The target was a DUF1016 N-terminal domain-containing protein from Gammaproteobacteria.

Target sequence (residues cited without a prefix): MSKGKIPALPEDYADWLTQLKGDITQARQRAALAVNAELLQLYLRIGIEIQQRQETKGWGGKVIERLALDLKEAFPEIRGFSSRNLKYMAFFAQHCPGSMW

Starting antibody Fv (heavy chain H: and light chain L:, each numbered sequentially): VH: QVHLVQSGSELKKPGASVKVSCKASGYTGTLLYVKWVRQAPGQGLEWMGWIFSVFGVAAYAQGFTGRFVFSLDTSVDTAFLEISSLKTEDTGIYYCATLIPDKPDDFGPDAKAREVWGRGTLVTVSS VL: QSVLTQPPSASGTPGQSVNISCSGSSSNIGRQSVYWYQQLPGTAPKLLIYRNSKRESGVPDRFSGSKSDTSASLAISGLRSEDEADYYCATLELSLAAILFGGGTKLTVL

Folding the sequences together gives this model.
């Protein structure tokens, strides 16, 4: 320890802190990736279910607009359920894997 | 008429970075998502993941969660793949692909669409 | 790791029919739609079949797909020399929001 350093740290502290920062960073990245995967799974599922009802029950654009309003009322903090996004979810499901649901 | 224009071949050394671009040309609608596929020399297709501008999320296949970053700039209809800390096993052709509706902005239940692929970007990583 | 299993090669003569198999599991093909891609030499993949059996726009009706249990099959009737290519099956592993590809089948037209 030079005279310029007031607090003495254990000899292993700096190396341990570097590794801990790395572990925290990696854990946060994995958590963010897991959240993105869950959101995408949900959006794909919603799209598949809308697409099926468009085929079998004749759901149109006005039904999708009503669905967007009802979802906003139930979950006012969630921004992903606009009429445009719900139409996109159904469109993706029309051409993406997962239609066997 | 719509095609995905990818940036040219790249020759890199291990440890460098590369940024591959994928521009939707001749498209008048909103680019909704892009998926990325890698093909190593003499090997099959390997799905890397996808980015959905419409949902604001990207998902990466196992093995691609560290050094690979997808982005999408909808103002210029261009997707990007950035690879950091390049390794020799990253050598291969990188394809982008997306879904294009036959009529721009027609996402209705009877809408037709087709999957469009870029021609690929060869990235070679060697000492 | 988790891949769909395809035979590495297949062959036929012009005018014949061939089938290319794709084997998966109950967690993927057993629950999800199967897609088929054609890759001509030196070119990008092209989607042929989506949702098990539907043909992409511009794909001739001599290409057909089917699925049974945890397996799928691409059938090509009236084989032509321009059909010589690599063929890949693909499906969704929904628990990962991920696409799995098969290892590919090289089709030779003799």
């Amino acid at each position: 320890m030079s005279k310029g350093k007031i607090p003495a740290l254990p000899e292993d502290y700096a190396d341990w802190l570097t590794q801990l920062k790395g572990d925290i960073t990696q854990a946060r990245q994995r958590a963010a990736l897991a959240v993105n995967a869950e959101l995408l799974q949900l959006y794909l599922r919603i799209g598949i279910e809308i697409q099926q009802r468009q085929e079998t029950k004749g759901w149109g654009g006005k039904v999708i607009e009503r669905l967007a309003l009802d979802l906003k009322e139930a979950f006012p903090e969630i921004r992903g359920f606009s009429s445009r996004n719900l139409k996109y979810m159904a469109f993706f499901a029309q051409h993406c894997p997962g239609s066997m649901w | 008429q719509v095609h995905l224009v990818q940036s040219g071949s790249e020759l890199k050394k291990p440890g460098a970075s590369v940024k591959v671009s994928c521009k939707a040309s001749g498209y008048t609608g909103t680019l909704l998502y892009v998926k990325w596929v890698r093909q190593a020399p003499g090997q099959g297709l390997e799905w890397m993941g996808w980015i959905f501008s419409v949902f604001g999320v990207a998902a990466y296949a196992q093995g691609f969660t560290g050094r690979f970053v997808f982005s999408l700039d909808t103002s210029v209809d261009t997707a990007f793949l950035e690879i950091s800390s390049l390794k020799t096993e990253d050598t291969g052709i990188y394809y982008c692909a997306t879904l294009i509706p036959d009529k721009p902005d027609d996402f209705g239940p009877d809408a037709k669409a087709r999957e469009v692929w870029g021609r690929g970007t060869l990235v070679t990583v060697s000492s | 790791q988790s891949v769909l299993t395809q035979p590495p090669s297949a062959s036929g003569t012009p005018g014949q029919s061939v089938n290319i198999s794709c084997s998966g599991s109950s967690s993927n093909i057993g629950r999800q739609s199967v897609y088929w891609y054609q890759q001509l030499p030196g070119t990008a993949p092209k989607l042929l079949i989506y949702r098990n059996s539907k043909r992409e726009s511009g794909v001739p009706d001599r290409f057909s797909g089917s699925k049974s249990d945890t397996s799928a099959s691409l059938a090509i009737s009236g084989l032509r020399s321009e059909d010589e290519a690599d063929y890949y099956c693909a499906t969704l592993e929904l628990s990962l929001a991920a696409i799995l590809f098969g290892g590919g089948t090289k089709l030779t037209v003799l």

All structures and binding effects were computed, not measured.

## Design 1

H:Phe52, which contacted Leu40 and Phe92, was mutated to Tyr, H:Phe55, against Tyr43 and Met89, to Val, and the peripheral L:Leu96 to Val. The result was a predicted loss. H:Tyr52 exchanged Phe92 for Tyr43 and Tyr88, while H:Val55 lost Met89, probably being too short to reach it.

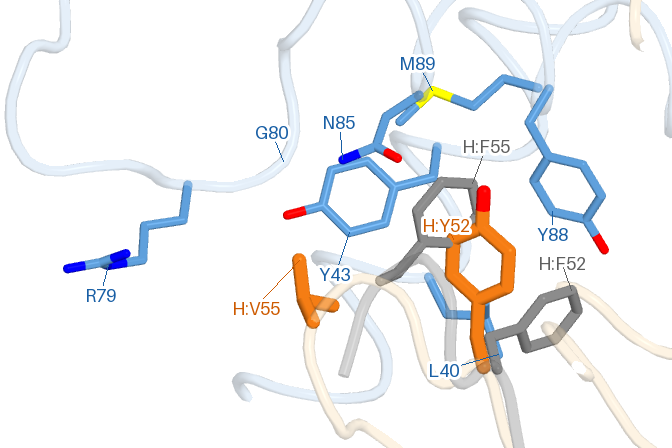
H:Phe52 to Tyr and H:Phe55 to Val near Leu40, Tyr43 and Met89, with old side chains gray, new ones orange and target residues blue. Here and below, any dashes link polar atoms that lie close in one sampled model; the discussion ignores those that don't recur across predictions.

## Design 2

H:Thr30 to Val replaced a residue hydrogen-bonded to Arg84, and H:Val34 to Ala changed one without stable target contact. A predicted gain made this the baseline. Neither new residue engaged the target, but H:Trp50 reached Leu44, H:Leu99 reached Phe92, and the H:Ala111 backbone bonded to His95. The benefit may have been indirect, through loop positioning.

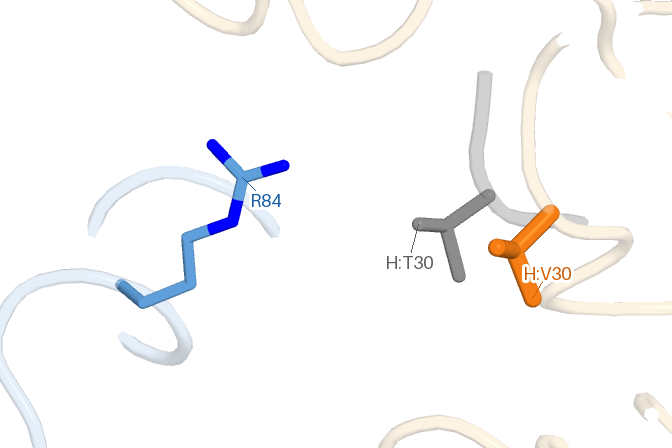
H:Thr30 to Val beside Arg84.

## Design 3

H:Phe52 to Tyr, at the Leu40 and Phe92 contact, was paired with L:Leu94 to Ile, at Gln41 and Leu44. A large predicted loss followed. H:Tyr52 kept its partners and added Tyr88, but L:Ile94 traded its own for Ile48, and L:Ala97 left Leu40. Branching nearer the backbone may have displaced CDR-L3, although the added hydroxyl could also have contributed.

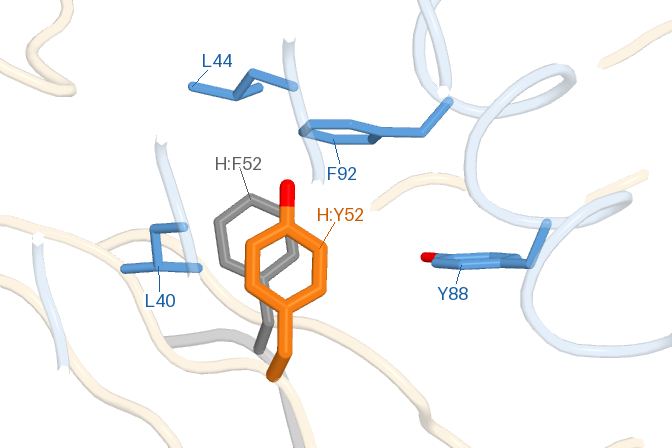
H:Phe52 to Tyr among Leu40, Tyr88 and Phe92.

## Design 4

The mutations were H:Leu32 to Ile, H:Tyr33 to Trp and H:Pro101 to Ser, at residues touching Tyr88, Phe92 and Phe91, respectively. Together they were predicted to be harmful. Those contacts survived, but CDR-H3 backbone hydrogen bonds to Gln94 and His95 were lost as others to His95 formed. Removing the proline may have loosened the loop.

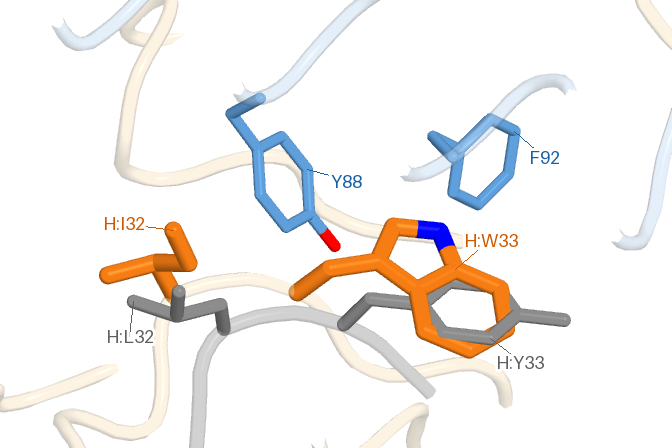
H:Tyr33 to Trp and H:Leu32 to Ile beside Tyr88 and Phe92.

## Design 5

L:Arg31 to Trp changed a residue grazing Met100 and Trp101. It came with L:Leu94 to Met, at Gln41 and Leu44, and L:Ala97 to Trp, at Leu40 and Gln41. The combination gave a predicted loss. L:Trp31 stayed peripheral, L:Met94 disengaged, and L:Trp97 lay against Gln41 and Leu44, suggesting that the bulky indole crowded out its neighbor.

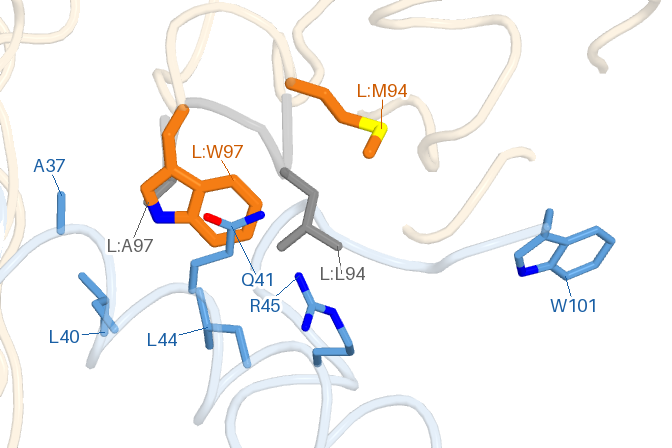
L:Ala97 to Trp and L:Leu94 to Met near Leu40, Gln41 and Leu44.

## Design 6

H:Val54, against Tyr88, was mutated to Thr, and H:Phe107, against Lys87, Tyr88 and Phe91, to Leu. The pair was predicted to be harmless, and the baseline stood. H:Thr54 kept Tyr88 and hydrogen-bonded to Asn85, while H:Leu107 retained both aromatic partners. Similar shape and hydrophobicity, respectively, probably preserved the packing.

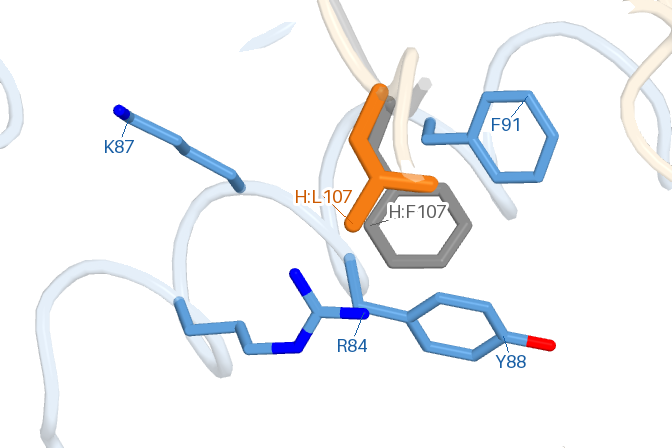
H:Phe107 to Leu near Lys87, Tyr88 and Phe91.

## Design 7

This design combined H:Lys103 to Asn, H:Pro109 to Lys and L:Gln32 to Met. H:Lys103 had no lasting contact, H:Pro109 touched Gln54 and bonded to Gln94 through its backbone, and L:Gln32 only brushed Ile48 and Met100. The outcome was a predicted gain, and it became the baseline. Contacts at the heavy-chain positions were unchanged, whereas L:Met32 settled against Ile48 and Gly98. A flexible nonpolar chain plausibly suited that patch better than an amide.

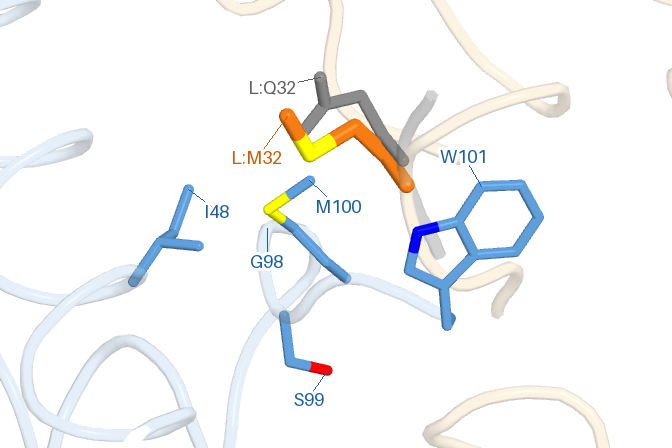
L:Gln32 to Met near Ile48, Gly98 and Met100.

## Design 8

H:Val30 to Thr restored a starting residue at a position then out of contact, and H:Tyr33 to Glu replaced a ring lying against Phe92. Predicted binding was essentially unchanged, so neither was kept. H:Thr30 did not recover Arg84. H:Glu33 still touched Phe92, perhaps through its methylene groups, suggesting that a ring was dispensable.

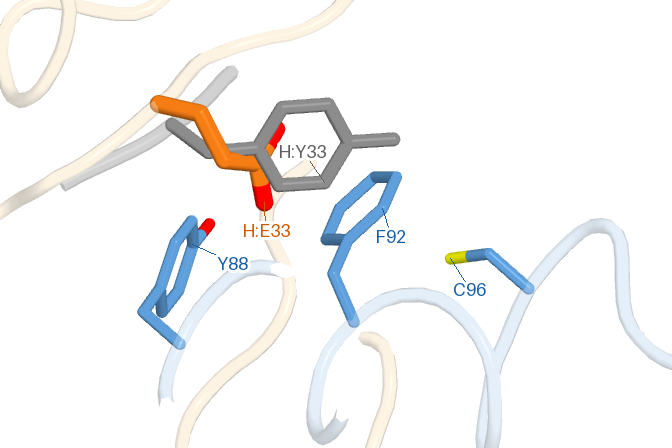
H:Tyr33 to Glu beside Tyr88 and Phe92.

## Design 9

H:Leu32 to Thr and H:Tyr33 to Ala shortened the residues contacting Tyr88 and Phe92. This was predicted to be harmful. Both replacements merely grazed Tyr88, and the Phe92 contact disappeared, probably leaving the aromatic surface less covered.

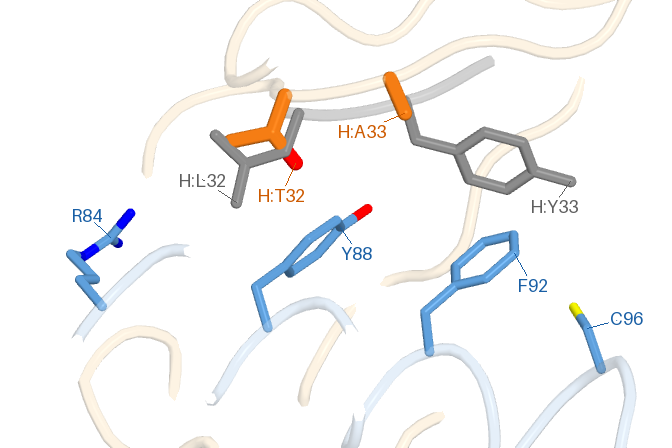
H:Tyr33 to Ala and H:Leu32 to Thr near Tyr88 and Phe92.

## Design 10

H:Phe55, nestled among Tyr43, Asn85, Tyr88 and Met89, was mutated to His. H:Asp106 to Asn and L:Arg31 to Asn altered marginal contacts with Phe91 and Met100. A predicted loss resulted. Both asparagines contributed little contact, and H:His55 kept only Tyr43. As with valine in design 1, a smaller side chain apparently underfilled this largely hydrophobic site.

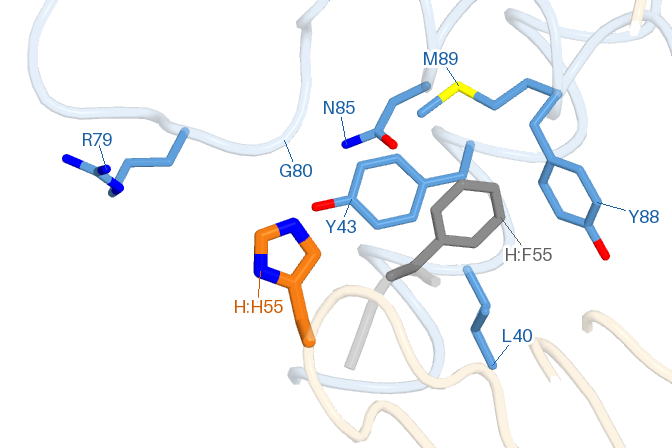
H:Phe55 to His among Tyr43, Asn85, Tyr88 and Met89.

## Design 11

H:Tyr33 to Leu, at Phe92, accompanied H:Ala111 to Met, at a residue that touched Phe91 and bonded to His95 through its backbone. The design showed a predicted loss. Both positions kept their contacts, but H:Trp50 and H:Leu99 left Phe92 as other residues reached it. The longer methionine may have disturbed the surrounding packing.

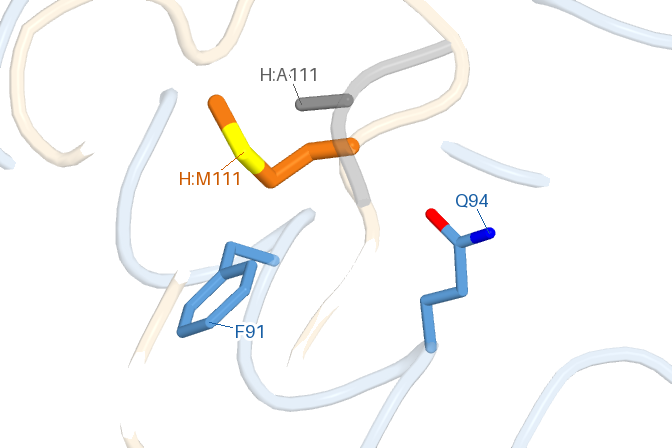
H:Ala111 to Met beside Phe91 and Gln94.

## Design 12

L:Thr91, skimming Pro97, was mutated to Val, and L:Leu94, against Gln41 and Leu44, to Phe. These mutations were predicted to be harmful. L:Phe94 added Arg45, Ile48, Met100 and a backbone bond to Gln41, while L:Val91 was out of contact. However, L:Met32 lost Ile48 and L:Ala97 lost Leu40, so the ring may have gained its contacts at their expense.

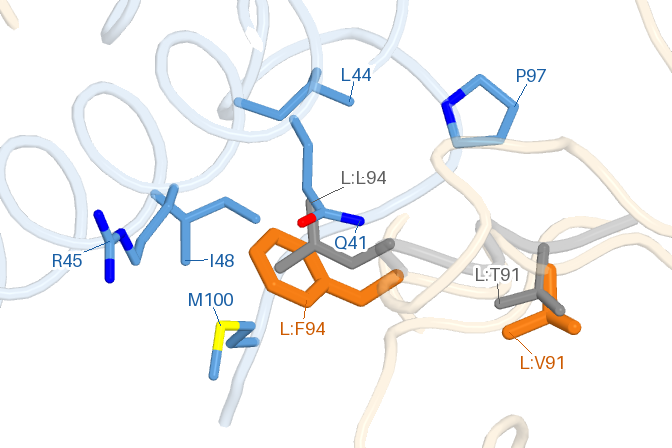
L:Leu94 to Phe and L:Thr91 to Val near Gln41, Leu44, Ile48 and Pro97.

## Design 13

H:Val57 to Trp enlarged a residue touching Asn36, Leu39 and Leu40, and H:Ala113 to His enlarged one touching Phe91 and His95. The predicted loss was large. The new residues hydrogen-bonded to Asn36 and His95, respectively, but the antibody shifted, separating H:Trp50 from Leu44, H:Phe52 from Leu40 and H:Val54 from Tyr88. One or both sites probably lacked room.

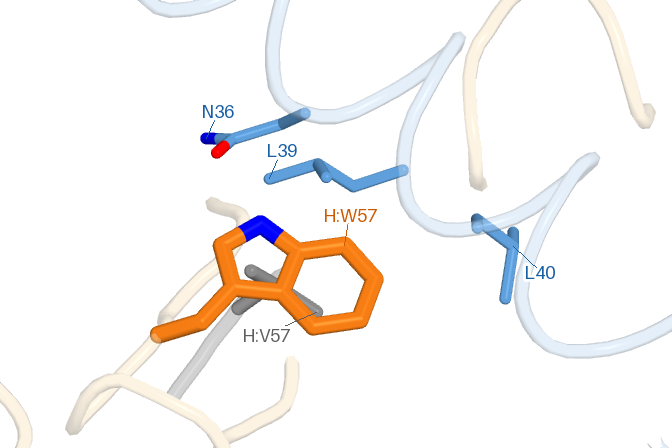
H:Val57 to Trp beside Asn36, Leu39 and Leu40.

## Design 14

H:Val30 to Thr, out of contact, and H:Tyr33 to Glu, at Phe92, were joined by H:Lys109 to Pro, at Gln54 and Gln94. The set was predicted to be neutral and was not adopted. Contacts at these positions persisted, although L:Met32 left Gly98. Since design 8 differed only at H:109 and fared similarly, the lysine probably contributed little to the predicted gain in design 7.

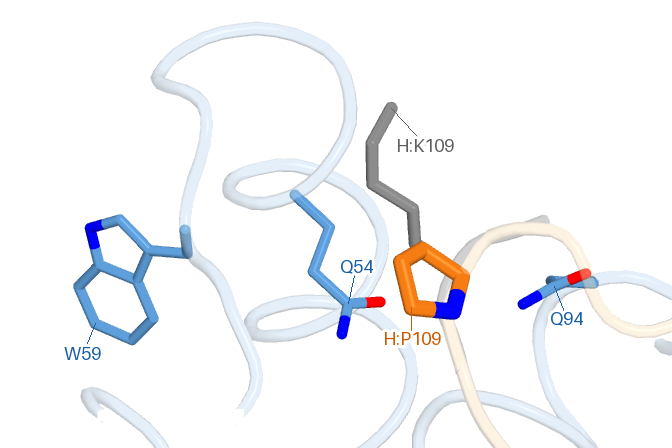
H:Lys109 to Pro near Gln54, Trp59 and Gln94.

## Design 15

H:Leu99 to Phe changed a residue contacting Phe91, Phe92 and His95. H:Ala111 to Gly and L:Ala97 to Ser altered alanines resting on Phe91 and on Leu40 and Gln41, respectively. The outcome was a predicted loss. H:Phe99 added Cys96, but H:Gly111 lost Phe91, L:Ser97 made only glancing contacts, and H:Lys109 disengaged. The alanine methyl groups may have supplied close packing that the larger ring could not replace.

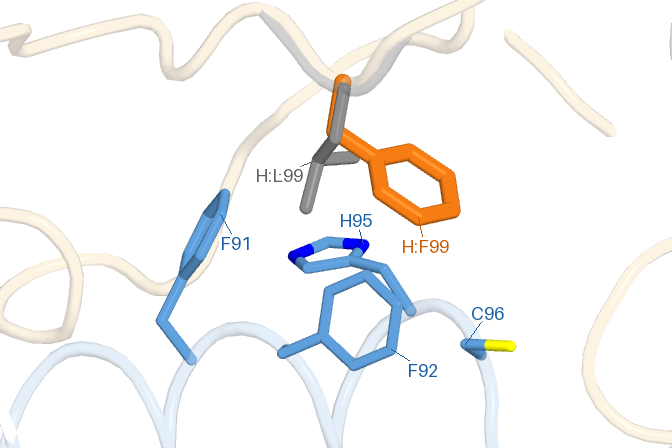
H:Leu99 to Phe among Phe91, Phe92, His95 and Cys96.

## Design 16

The mutations were H:Val54 to Ser, at Tyr88, H:Pro101 to Met, at Phe91, and L:Leu92 to Val, at Pro97 and Gly98. They produced a large predicted loss. H:Met101 added Tyr88, but L:Val92 lost contact, and both H:Ser54 and H:Phe55 left Tyr88. Serine bonded to Asn85, as threonine had in design 6, but its missing methyl group may have cost packing.

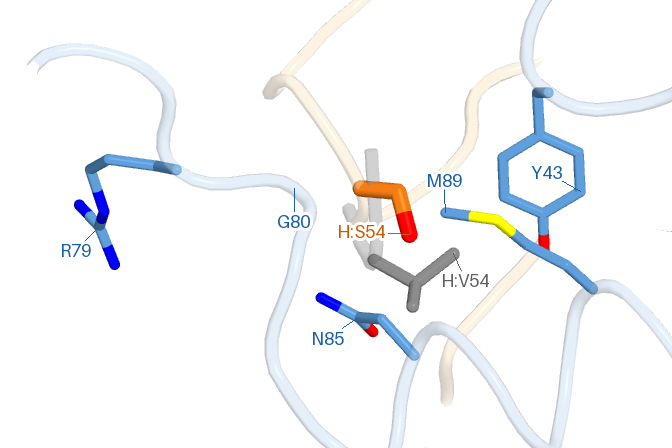
H:Val54 to Ser near Tyr43, Gly80 and Asn85, with the old binder overlaid on the new pose.

## Final design and target preferences

Design 7 was the best overall, with a confidently modelled interface and a large predicted gain over the start. It carried H:Thr30 to Val, H:Val34 to Ala, H:Lys103 to Asn, H:Pro109 to Lys and L:Gln32 to Met.

Final sequence: VH: QVHLVQSGSELKKPGASVKVSCKASGYTGVLLYAKWVRQAPGQGLEWMGWIFSVFGVAAYAQGFTGRFVFSLDTSVDTAFLEISSLKTEDTGIYYCATLIPDNPDDFGKDAKAREVWGRGTLVTVSS VL: QSVLTQPPSASGTPGQSVNISCSGSSSNIGRMSVYWYQQLPGTAPKLLIYRNSKRESGVPDRFSGSKSDTSASLAISGLRSEDEADYYCATLELSLAAILFGGGTKLTVL

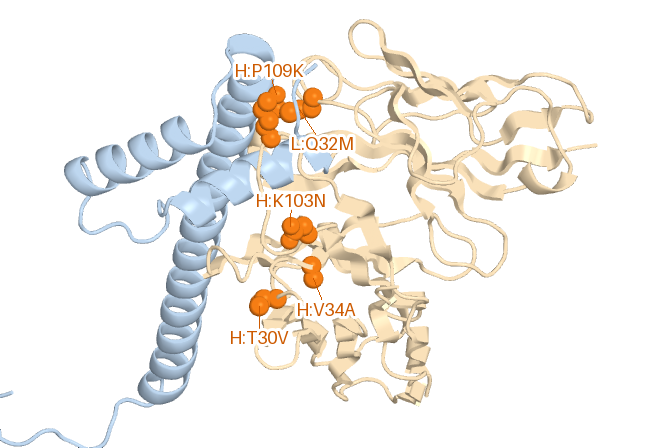
The final complex, with the target pale blue, the binder pale orange and mutated side chains as orange spheres.

Because mutations were tested in groups, individual preferences remained inferences. The predictions favored hydrophobic coverage of the target's helices: H:Trp50 and H:Phe52 on Leu40 and Phe92, H:Phe55 among Tyr43, Tyr88 and Met89, and H:Leu32, H:Leu99 and H:Pro101 along Tyr88, Phe91 and Phe92. On the light chain, they favored L:Leu94 at Gln41 and Leu44, L:Leu92 at Pro97, and L:Met32 at Ile48. Polar support came from backbone bonds to Gln94 and His95 and a salt bridge between L:Arg51 and Glu55.

Compact side chains were preferred at H:Val57, H:Ala111, H:Ala113 and L:Ala97, while H:Glu33, H:Thr54, H:Leu107 and H:Pro109 were tolerated. The predictions argued against adding bulk at the compact positions, shortening the hydrophobic anchors, placing tyrosine at H:52, or gaining new contacts by displacing existing packing.